The target is an endonuclease GajA/Old nuclease/RecF-like AAA domain-containing protein from Xanthomonas.

Target sequence: MPTIERLILKNFKKFRDFDVSFDDKLNILAGGNEAGKSSILQAIDLALSSSRSKVEALGVETIFSAQAISEFLGGDRNVANLPVLHIEVYFKGLGDQEFDGRNNSLRRDGCGIRVSCLPMDEYTDEIKKALADKDGSFPFEFYEVRFRTFADSDLPPSSVPVITDKARG

Starting minibinder sequence: MKRILILTDVEPEKKNEEFFIKLAKKYGADLAIFIVPNLNSPNGKDYWVYLDGKAYNVTEDEAADLLIKYLKQ

Computed backbone of the complex, before any changes:
């Protein structure tokens, strides 16, 4: 059975920067903060869904850190500083080389998936126009969702990253 | 396509794991099961079952019943 050993979040819901190892014997979710626990479990579900359409149906704005957006809008609004969202799920015992690589925040050999929400380069001019309107909303419509393995390969749109023990099947 | 994600901090009983796999294959559903160590779940409900993005906190036996209902629809 594959195991999730680590989760790294950037600008996901209430988490600006979050990095936790699940093999730590400390009760990571024992703060009495059920909203935090629910958000962590949602991040895992989104990453393992391998479904761009699922994230798009929720809306990128619903999962993005409101603090990150507010701070950007209150600053210089430079497109070079547009916030990026990441969910990185680190596996142990997966046994699939397509997930093994260094395409992660730790820049080290590991097994996992990286989900990113980031601005689309081809819409930079549209983003600049939207940000020039001080009364306008943040231009989430020009953000894309990207699913990559730590080997820096695309996840197949219809596949789950793990099928429990194909040999038992 | 129906998609099932199960997150649990305990290894499933082998008969139940085999049952979940058979059920998913029978109905052409995608199935993933992951261990998340130290996931503290209240009241012995050690399973988080995700069905089309909706989360259910359940026991292992309740997960079996839930999957049967979901997949037969």
């Amino acid at each position: 059975m594959p195991t999730i050993e680590r989760l790294i979040l950037k600008n996901f819901k209430k988490f600006r920067d979050f990095d936790v190892s699940f093999d730590d014997k400390l009760n990571i979710l024992a703060g009495g903060n059920e909203a935090g626990k629910s958000s962590i479990l949602q991040a895992i579900d989104l990453a393992l869904s391998s479904s761009r359409s699922k994230v798009e149906a929720l809306g990128v704005e619903t999962i993005f850190s409101a603090q990150a957006i507010s701070e950007f809008l209150g600053g210089d609004r430079n497109v070079a500083n547009l916030p990026v969202l990441h969910i990185e799920v680190y596996f142990k015992g997966l046994g699939d080389q397509e997930f093994d690589g260094r395409n992660n925040s730790l820049r080290r050999d590991g097994c996992g998936i990286r989900v990113s929400c980031l601005p689309m380069d081809e819409y930079t001019d549209e983003i600049k126009k939207a940000l020039a309107d001080k009364d306008g909303s943040f231009p989430f419509e020009f953000y894309e969702v990207r699913f990559r393995t730590f080997a820096d390969s695309d996840l197949p749109p219809s596949s789950v990253p793990v099928i429990t023990d194909k040999a038992r099947g | 396509m129906k998609r099932i994600l199960i997150l649990t901090d305990v290894e499933p009983e082998k008969k139940n794991e085999e049952f979940f796999i058979k059920l998913a294959k029978k109905y052409g559903a995608d199935l993933a099961i992951f261990i998340v160590p130290n996931l503290n779940s209240p009241n012995g409900k050690d399973y988080w079952v995700y069905l089309d993005g909706k989360a259910y906190n359940v026991t292992e036996d309740e997960a079996a019943d839930l999957l049967i209902k979901y997949l037969k629809q």

All structures and outcomes here are computed by structure prediction rather than measured, and real binding may differ.

## Design 1: I21F

Binder Ile21, in the first helix, makes no steady contact with the target. The model says I21F strengthens the interface. The new phenylalanine rests against target Thr164 and Arg168, probably because its ring reaches a helix that isoleucine cannot. Elsewhere, binder Leu5 and Leu7 change partners and Asn38 loses a hydrogen bond. This variant becomes the working design.

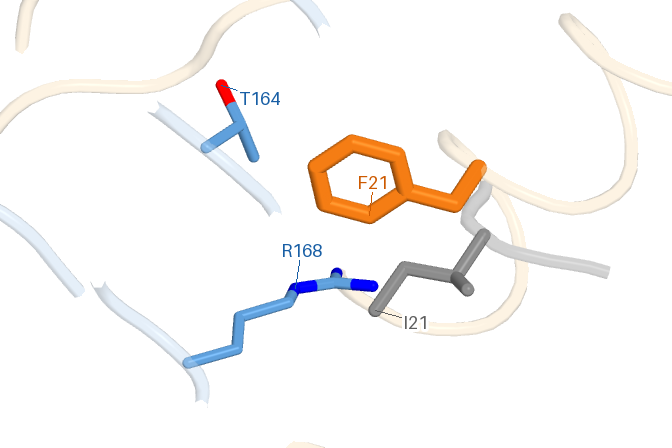
I21F beside target Thr164 and Arg168, with the old side chain in gray, the new one in orange and target residues in blue. Dashes in these pictures mark polar contacts in a single prediction; the text follows the consensus of the predictions, so the two can differ.

## Design 2: R3N+F21E

Binder Arg3, on the first strand, forms a salt bridge and a hydrogen bond with target Asp45 and touches Ser49, though it lies near the like charge of Lys54. Binder Phe21 contacts target Thr164 and Arg168. Computed binding for R3N+F21E is far weaker, with no reliable placement of the binder. Losing the salt bridge and the ring together may be too costly, but their shares cannot be separated here. Neither mutation is kept.

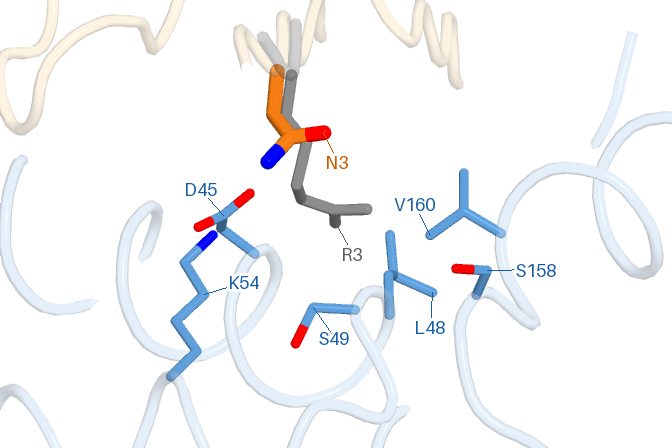
R3N with target Asp45, Leu48, Ser49 and Lys54.

## Design 3: R3I+P37Y

Binder Arg3 again starts out paired with target Asp45, while Pro37, in the loop after the second strand, lies against target Thr3 and Phe22. The predicted effect of R3I+P37Y is that binding gets much weaker. No dependable complex emerges. Isoleucine cannot form a salt bridge, and tyrosine lacks proline's backbone restraint, so either could be responsible. The working design stands.

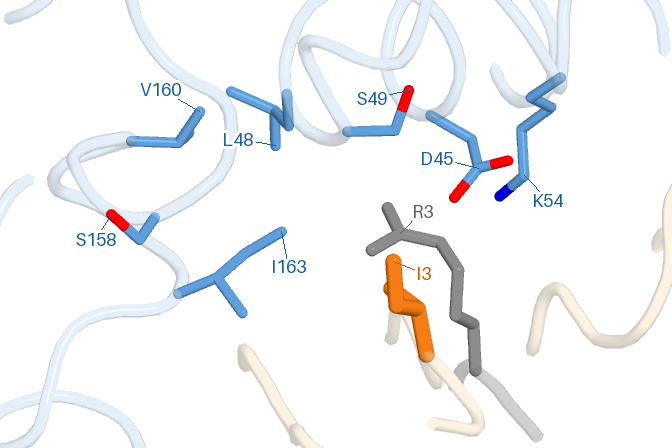
R3I with target Asp45, Leu48, Ser49 and Lys54.

## Design 4: V36Y

Binder Val36 opens that loop and touches target Phe22. The V36Y variant is predicted to lose much of its affinity, and its position on the target becomes uncertain. A space suited to a small, branched side chain probably cannot hold a phenol ring. Valine stays.

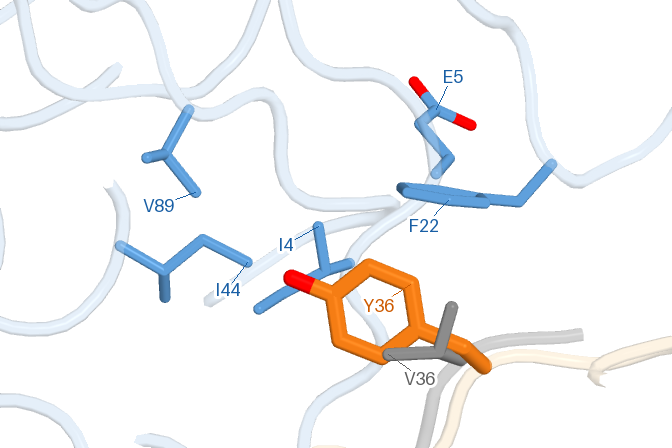
V36Y laid onto the earlier design's pose, near target Ile4, Phe22, Ile44 and Val89.

## Design 5: F21E

Binder Phe21, which rests against target Thr164 and Arg168, now changes alone. The model says F21E weakens the interface. Glutamate holds no steady contact, despite the nearby arginine, suggesting that this site rewards a broad ring more than an opposite charge. The loss is milder than in design 2, so R3N probably contributed there. Phenylalanine is retained.

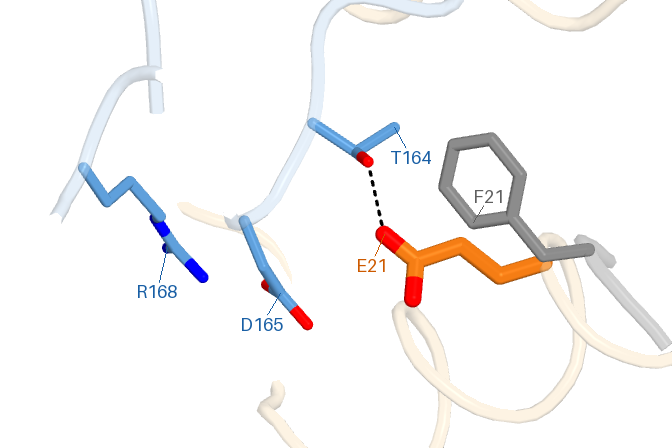
F21E near target Thr164, Asp165 and Arg168.

## Design 6: I35W

Binder Ile35, on the second strand, touches target Met1 and Thr3, and its backbone hydrogen-bonds to those of Pro2 and Ile4. For I35W, computed binding is weaker. Tryptophan preserves the backbone pairing and the Met1 contact but loses Thr3, while binder Glu17 lets go of Met1 and Arg3 loses its hydrogen bond to Asp45. The rigid, bulky ring may fit poorly along the target's N-terminus. The mutation is dropped.

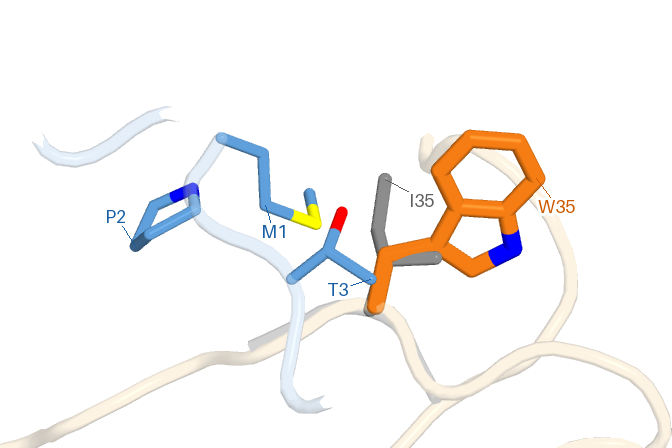
I35W beside target Met1, Pro2 and Thr3.

## Design 7: Y50L

Binder Tyr50, on the third strand, lies against target Leu41, Gln42 and Asp45. The predicted effect of Y50L is stronger binding. Leucine gives up Gln42 but keeps the other partners. Binder Leu5 and Leu7 return to target Leu48 and Ile44, and Phe34 gains Val160, although Arg3 loses its hydrogen bond to Asp45. A smaller hydrophobic side chain may let the sheet settle better against the target helix. The working design now carries I21F+Y50L.

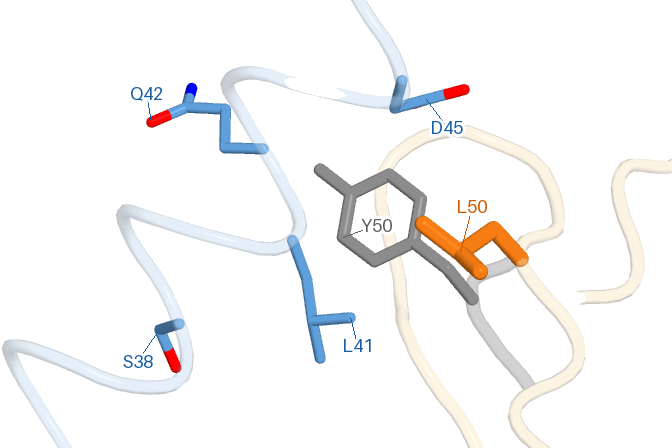
Y50L with target Ser38, Leu41, Gln42 and Asp45.

## Design 8: P37I

Binder Pro37 contacts target Thr3 and Phe22 from the loop. The P37I variant is expected to lose affinity sharply, and the model cannot place it with confidence. Isoleucine is also nonpolar, so proline's compact shape or its hold on the backbone is probably what matters. The same explanation would fit P37Y in design 3. Proline remains.

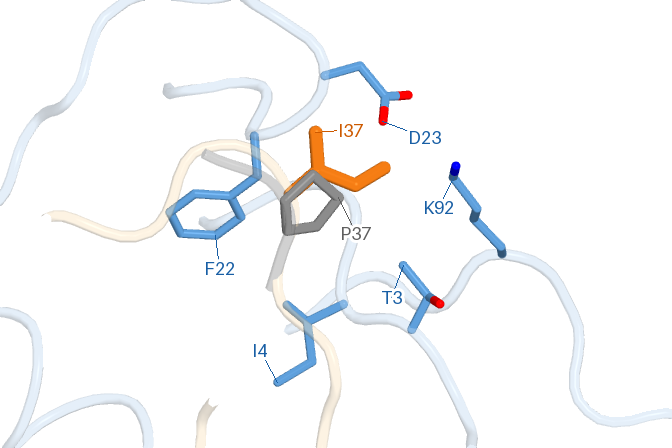
P37I laid onto the earlier design's pose, near target Thr3, Ile4, Phe22 and Asp23.

## Design 9: R3W+I35K

In the working design, binder Arg3 now only grazes target Ser49. Binder Ile35 touches target Met1 and Thr3 and pairs through its backbone with Pro2 and Ile4. The model says R3W+I35K strengthens the interface.

Trp3 hydrogen-bonds to target Asp45 and covers Leu48, Ser49 and Pro161, plausibly because an indole offers both a hydrogen bond donor and a wide nonpolar face. Lys35 keeps isoleucine's partners, its flexible chain perhaps fitting where tryptophan did not. Target Met1 gains binder Thr8 but loses Glu11, Glu17 and Ile33. The new contacts center on Trp3, but neither mutation is tested alone, so the credit belongs to the pair. Both join the working design.

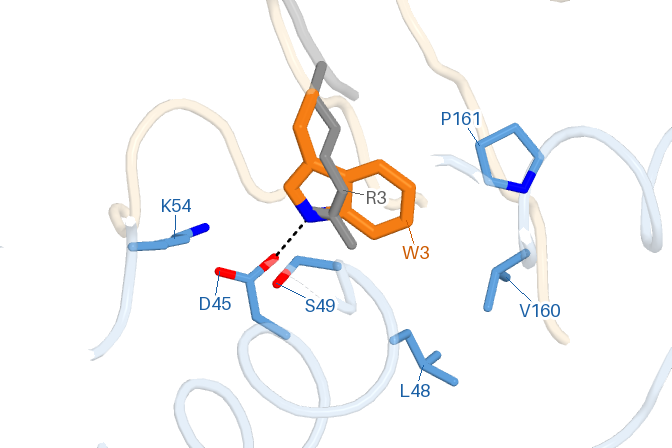
R3W with target Asp45, Leu48, Ser49 and Pro161.

## Design 10: K22E

Binder Lys22, in the first helix, has no lasting contact with the target. Computed binding for K22E is essentially unaltered. Glutamate finds no partner either, and the charge reversal probably happens too far from the target to matter. The mutation is not carried forward.

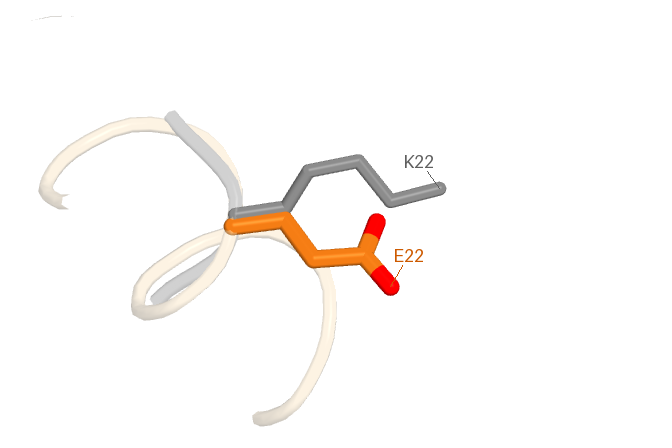
K22E, with no target residue close enough to be drawn.

## Design 11: N38Q

Binder Asn38, in the loop, hydrogen-bonds to the backbone of target Phe22 and Asp24. The expected effect of N38Q is that binding gets neither stronger nor weaker. Glutamine keeps the bond to Asp24, loses the one to Phe22, and reaches Lys25 and Asn27. The longer amide seems to make an even trade, and asparagine stays.

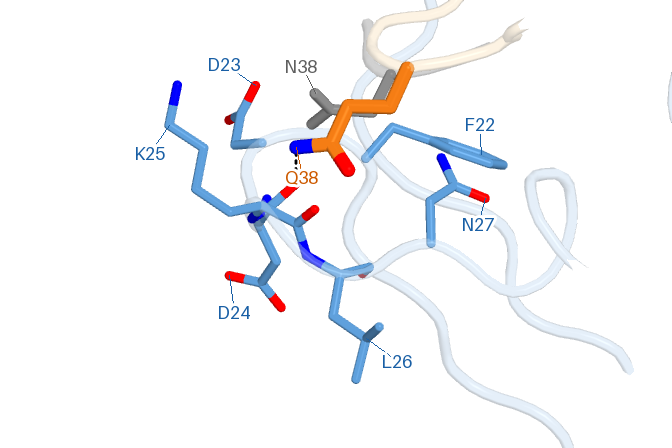
N38Q beside target Phe22, Asp24, Lys25 and Asn27.

## Design 12: L7V

Binder Leu7, on the first strand, contacts target Ile44. The L7V variant is predicted to keep roughly the affinity of the working design. Valine falls short of Ile44 and only brushes Leu41, which suggests that the leucine contact contributes little. Leu7 is left in place.

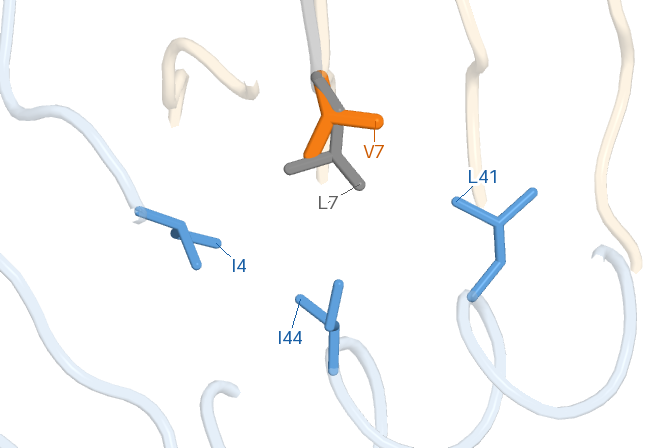
L7V near target Ile4, Leu41 and Ile44.

## Design 13: E17K+F34Y

Binder Glu17, in the first helix, is marginally in contact with target Arg168. Binder Phe34, on the second strand, nestles among target Pro2, Ile4, Leu48, Phe91, Val160 and Thr164. The model says E17K+F34Y greatly weakens the interface.

The binder shifts, with Lys17 forming a salt bridge to target Asp165 and Tyr34 hydrogen-bonding to Asp45 beside Leu48 and Ser49. Binder Trp3 loses target Pro161, and Phe21 loses Arg168. The largely nonpolar pocket may reject tyrosine's hydroxyl, although this design alone cannot assign the blame. Both mutations are discarded.

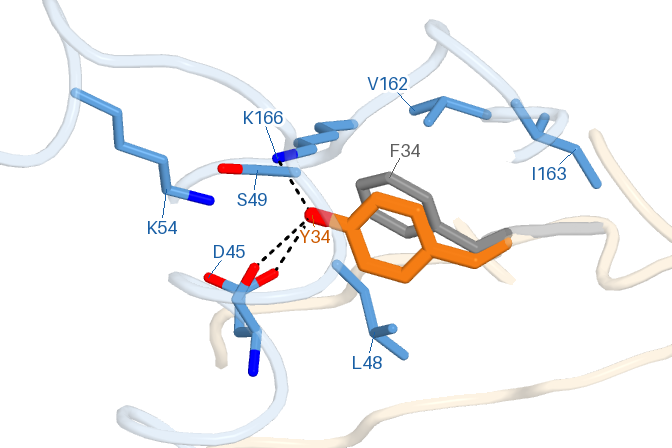
F34Y near target Asp45, Leu48 and Ser49, with the old binder laid onto the new pose.

## Design 14: E17K+P42E

Binder Glu17 lies at the edge of target Arg168, and binder Pro42, in the loop, has no steady partner. For E17K+P42E, computed binding is about the same. Lys17 skims target Met1 and Arg168, and Glu42 skims Gly31, so both positions appear peripheral. Because E17K is tolerated here, F34Y becomes the likelier cause of the loss in design 13. The working design is unchanged.

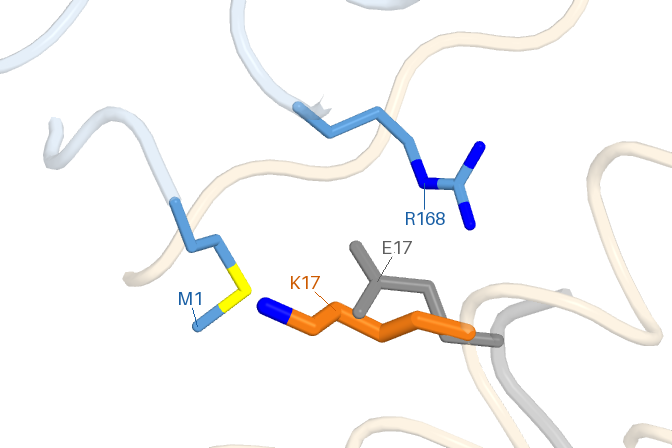
E17K near target Met1 and Arg168.

## Design 15: L7V+K25F

Binder Leu7 touches target Ile44, while binder Lys25, in the first helix, has no consistent contact. The modelled effect of L7V+K25F is little change in binding. Val7 again just brushes target Leu41, and Phe25 finds no partner. An added ring evidently helps only where target surface is within reach, as at binder position 21. Neither mutation is adopted.

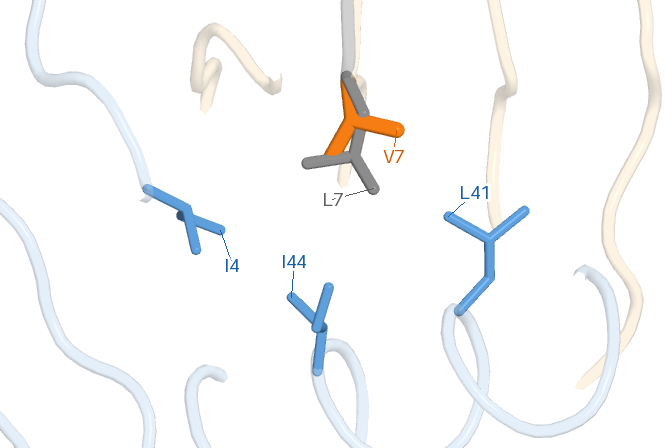
L7V near target Ile4, Leu41 and Ile44.

## Design 16: N38K

Binder Asn38 hydrogen-bonds to the target backbone at Phe22 and Asp24. The N38K variant is predicted to lose a great deal of affinity, leaving no trustworthy bound arrangement. Since glutamine is tolerated, the site seems to need a neutral amide. Lysine has different hydrogen-bonding geometry and may bring its charge too near target Lys25. Asparagine is kept.

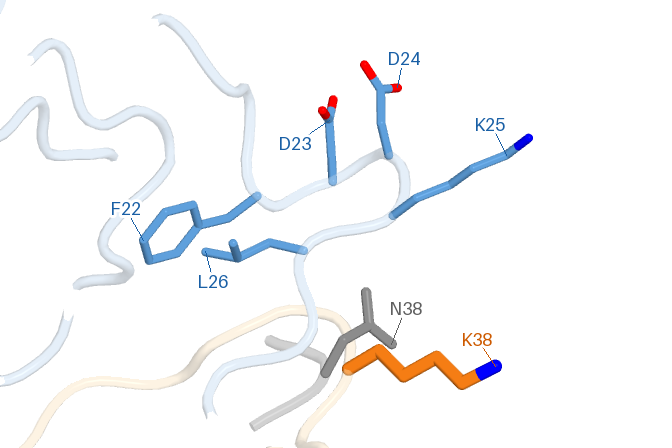
N38K beside target Phe22, Asp23, Asp24 and Lys25.

## The final design

The best design overall is design 9, which carries R3W+I21F+I35K+Y50L. Its interface is modelled with confidence, and it is predicted to bind far better than the starting design.

Final sequence: MKWILILTDVEPEKKNEEFFFKLAKKYGADLAIFKVPNLNSPNGKDYWVLLDGKAYNVTEDEAADLLIKYLKQ

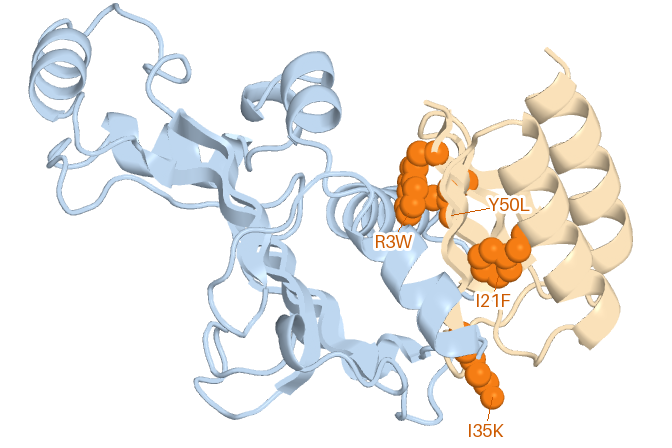
The final complex, with the target in pale blue, the binder in pale orange and the side chains that differ from the start as orange spheres.

## What the target wants

The predictions favor a binder whose second strand pairs with the target's N-terminal backbone at Pro2 and Ile4. Binder Phe34 fills the neighboring hydrophobic pocket, where an added hydroxyl appears unwelcome. Position 35 accommodates isoleucine or, alongside Trp3, lysine, but fares worse with tryptophan. The following loop is especially sensitive: it favors compact Val36 and Pro37 against target Phe22, and an amide at position 38 to hydrogen-bond with the target backbone.

Along the target helix from Leu41 to Ser49, the predictions favor a mostly nonpolar sheet face formed by binder Leu5, Trp48 and Leu50, with leucine preferred to tyrosine at 50. Tryptophan at binder position 3, tested only with Lys35, combines nonpolar contact with a hydrogen bond to target Asp45. At position 21, an aromatic ring against target Arg168 is preferred to isoleucine or glutamate.

The changes to avoid are bulk at binder position 36, replacement of Pro37, lysine at 38 and, probably, tyrosine at 34 and asparagine at 3. The substitutions tried at binder positions 7, 17, 22, 25 and 42 appear to offer little predicted gain.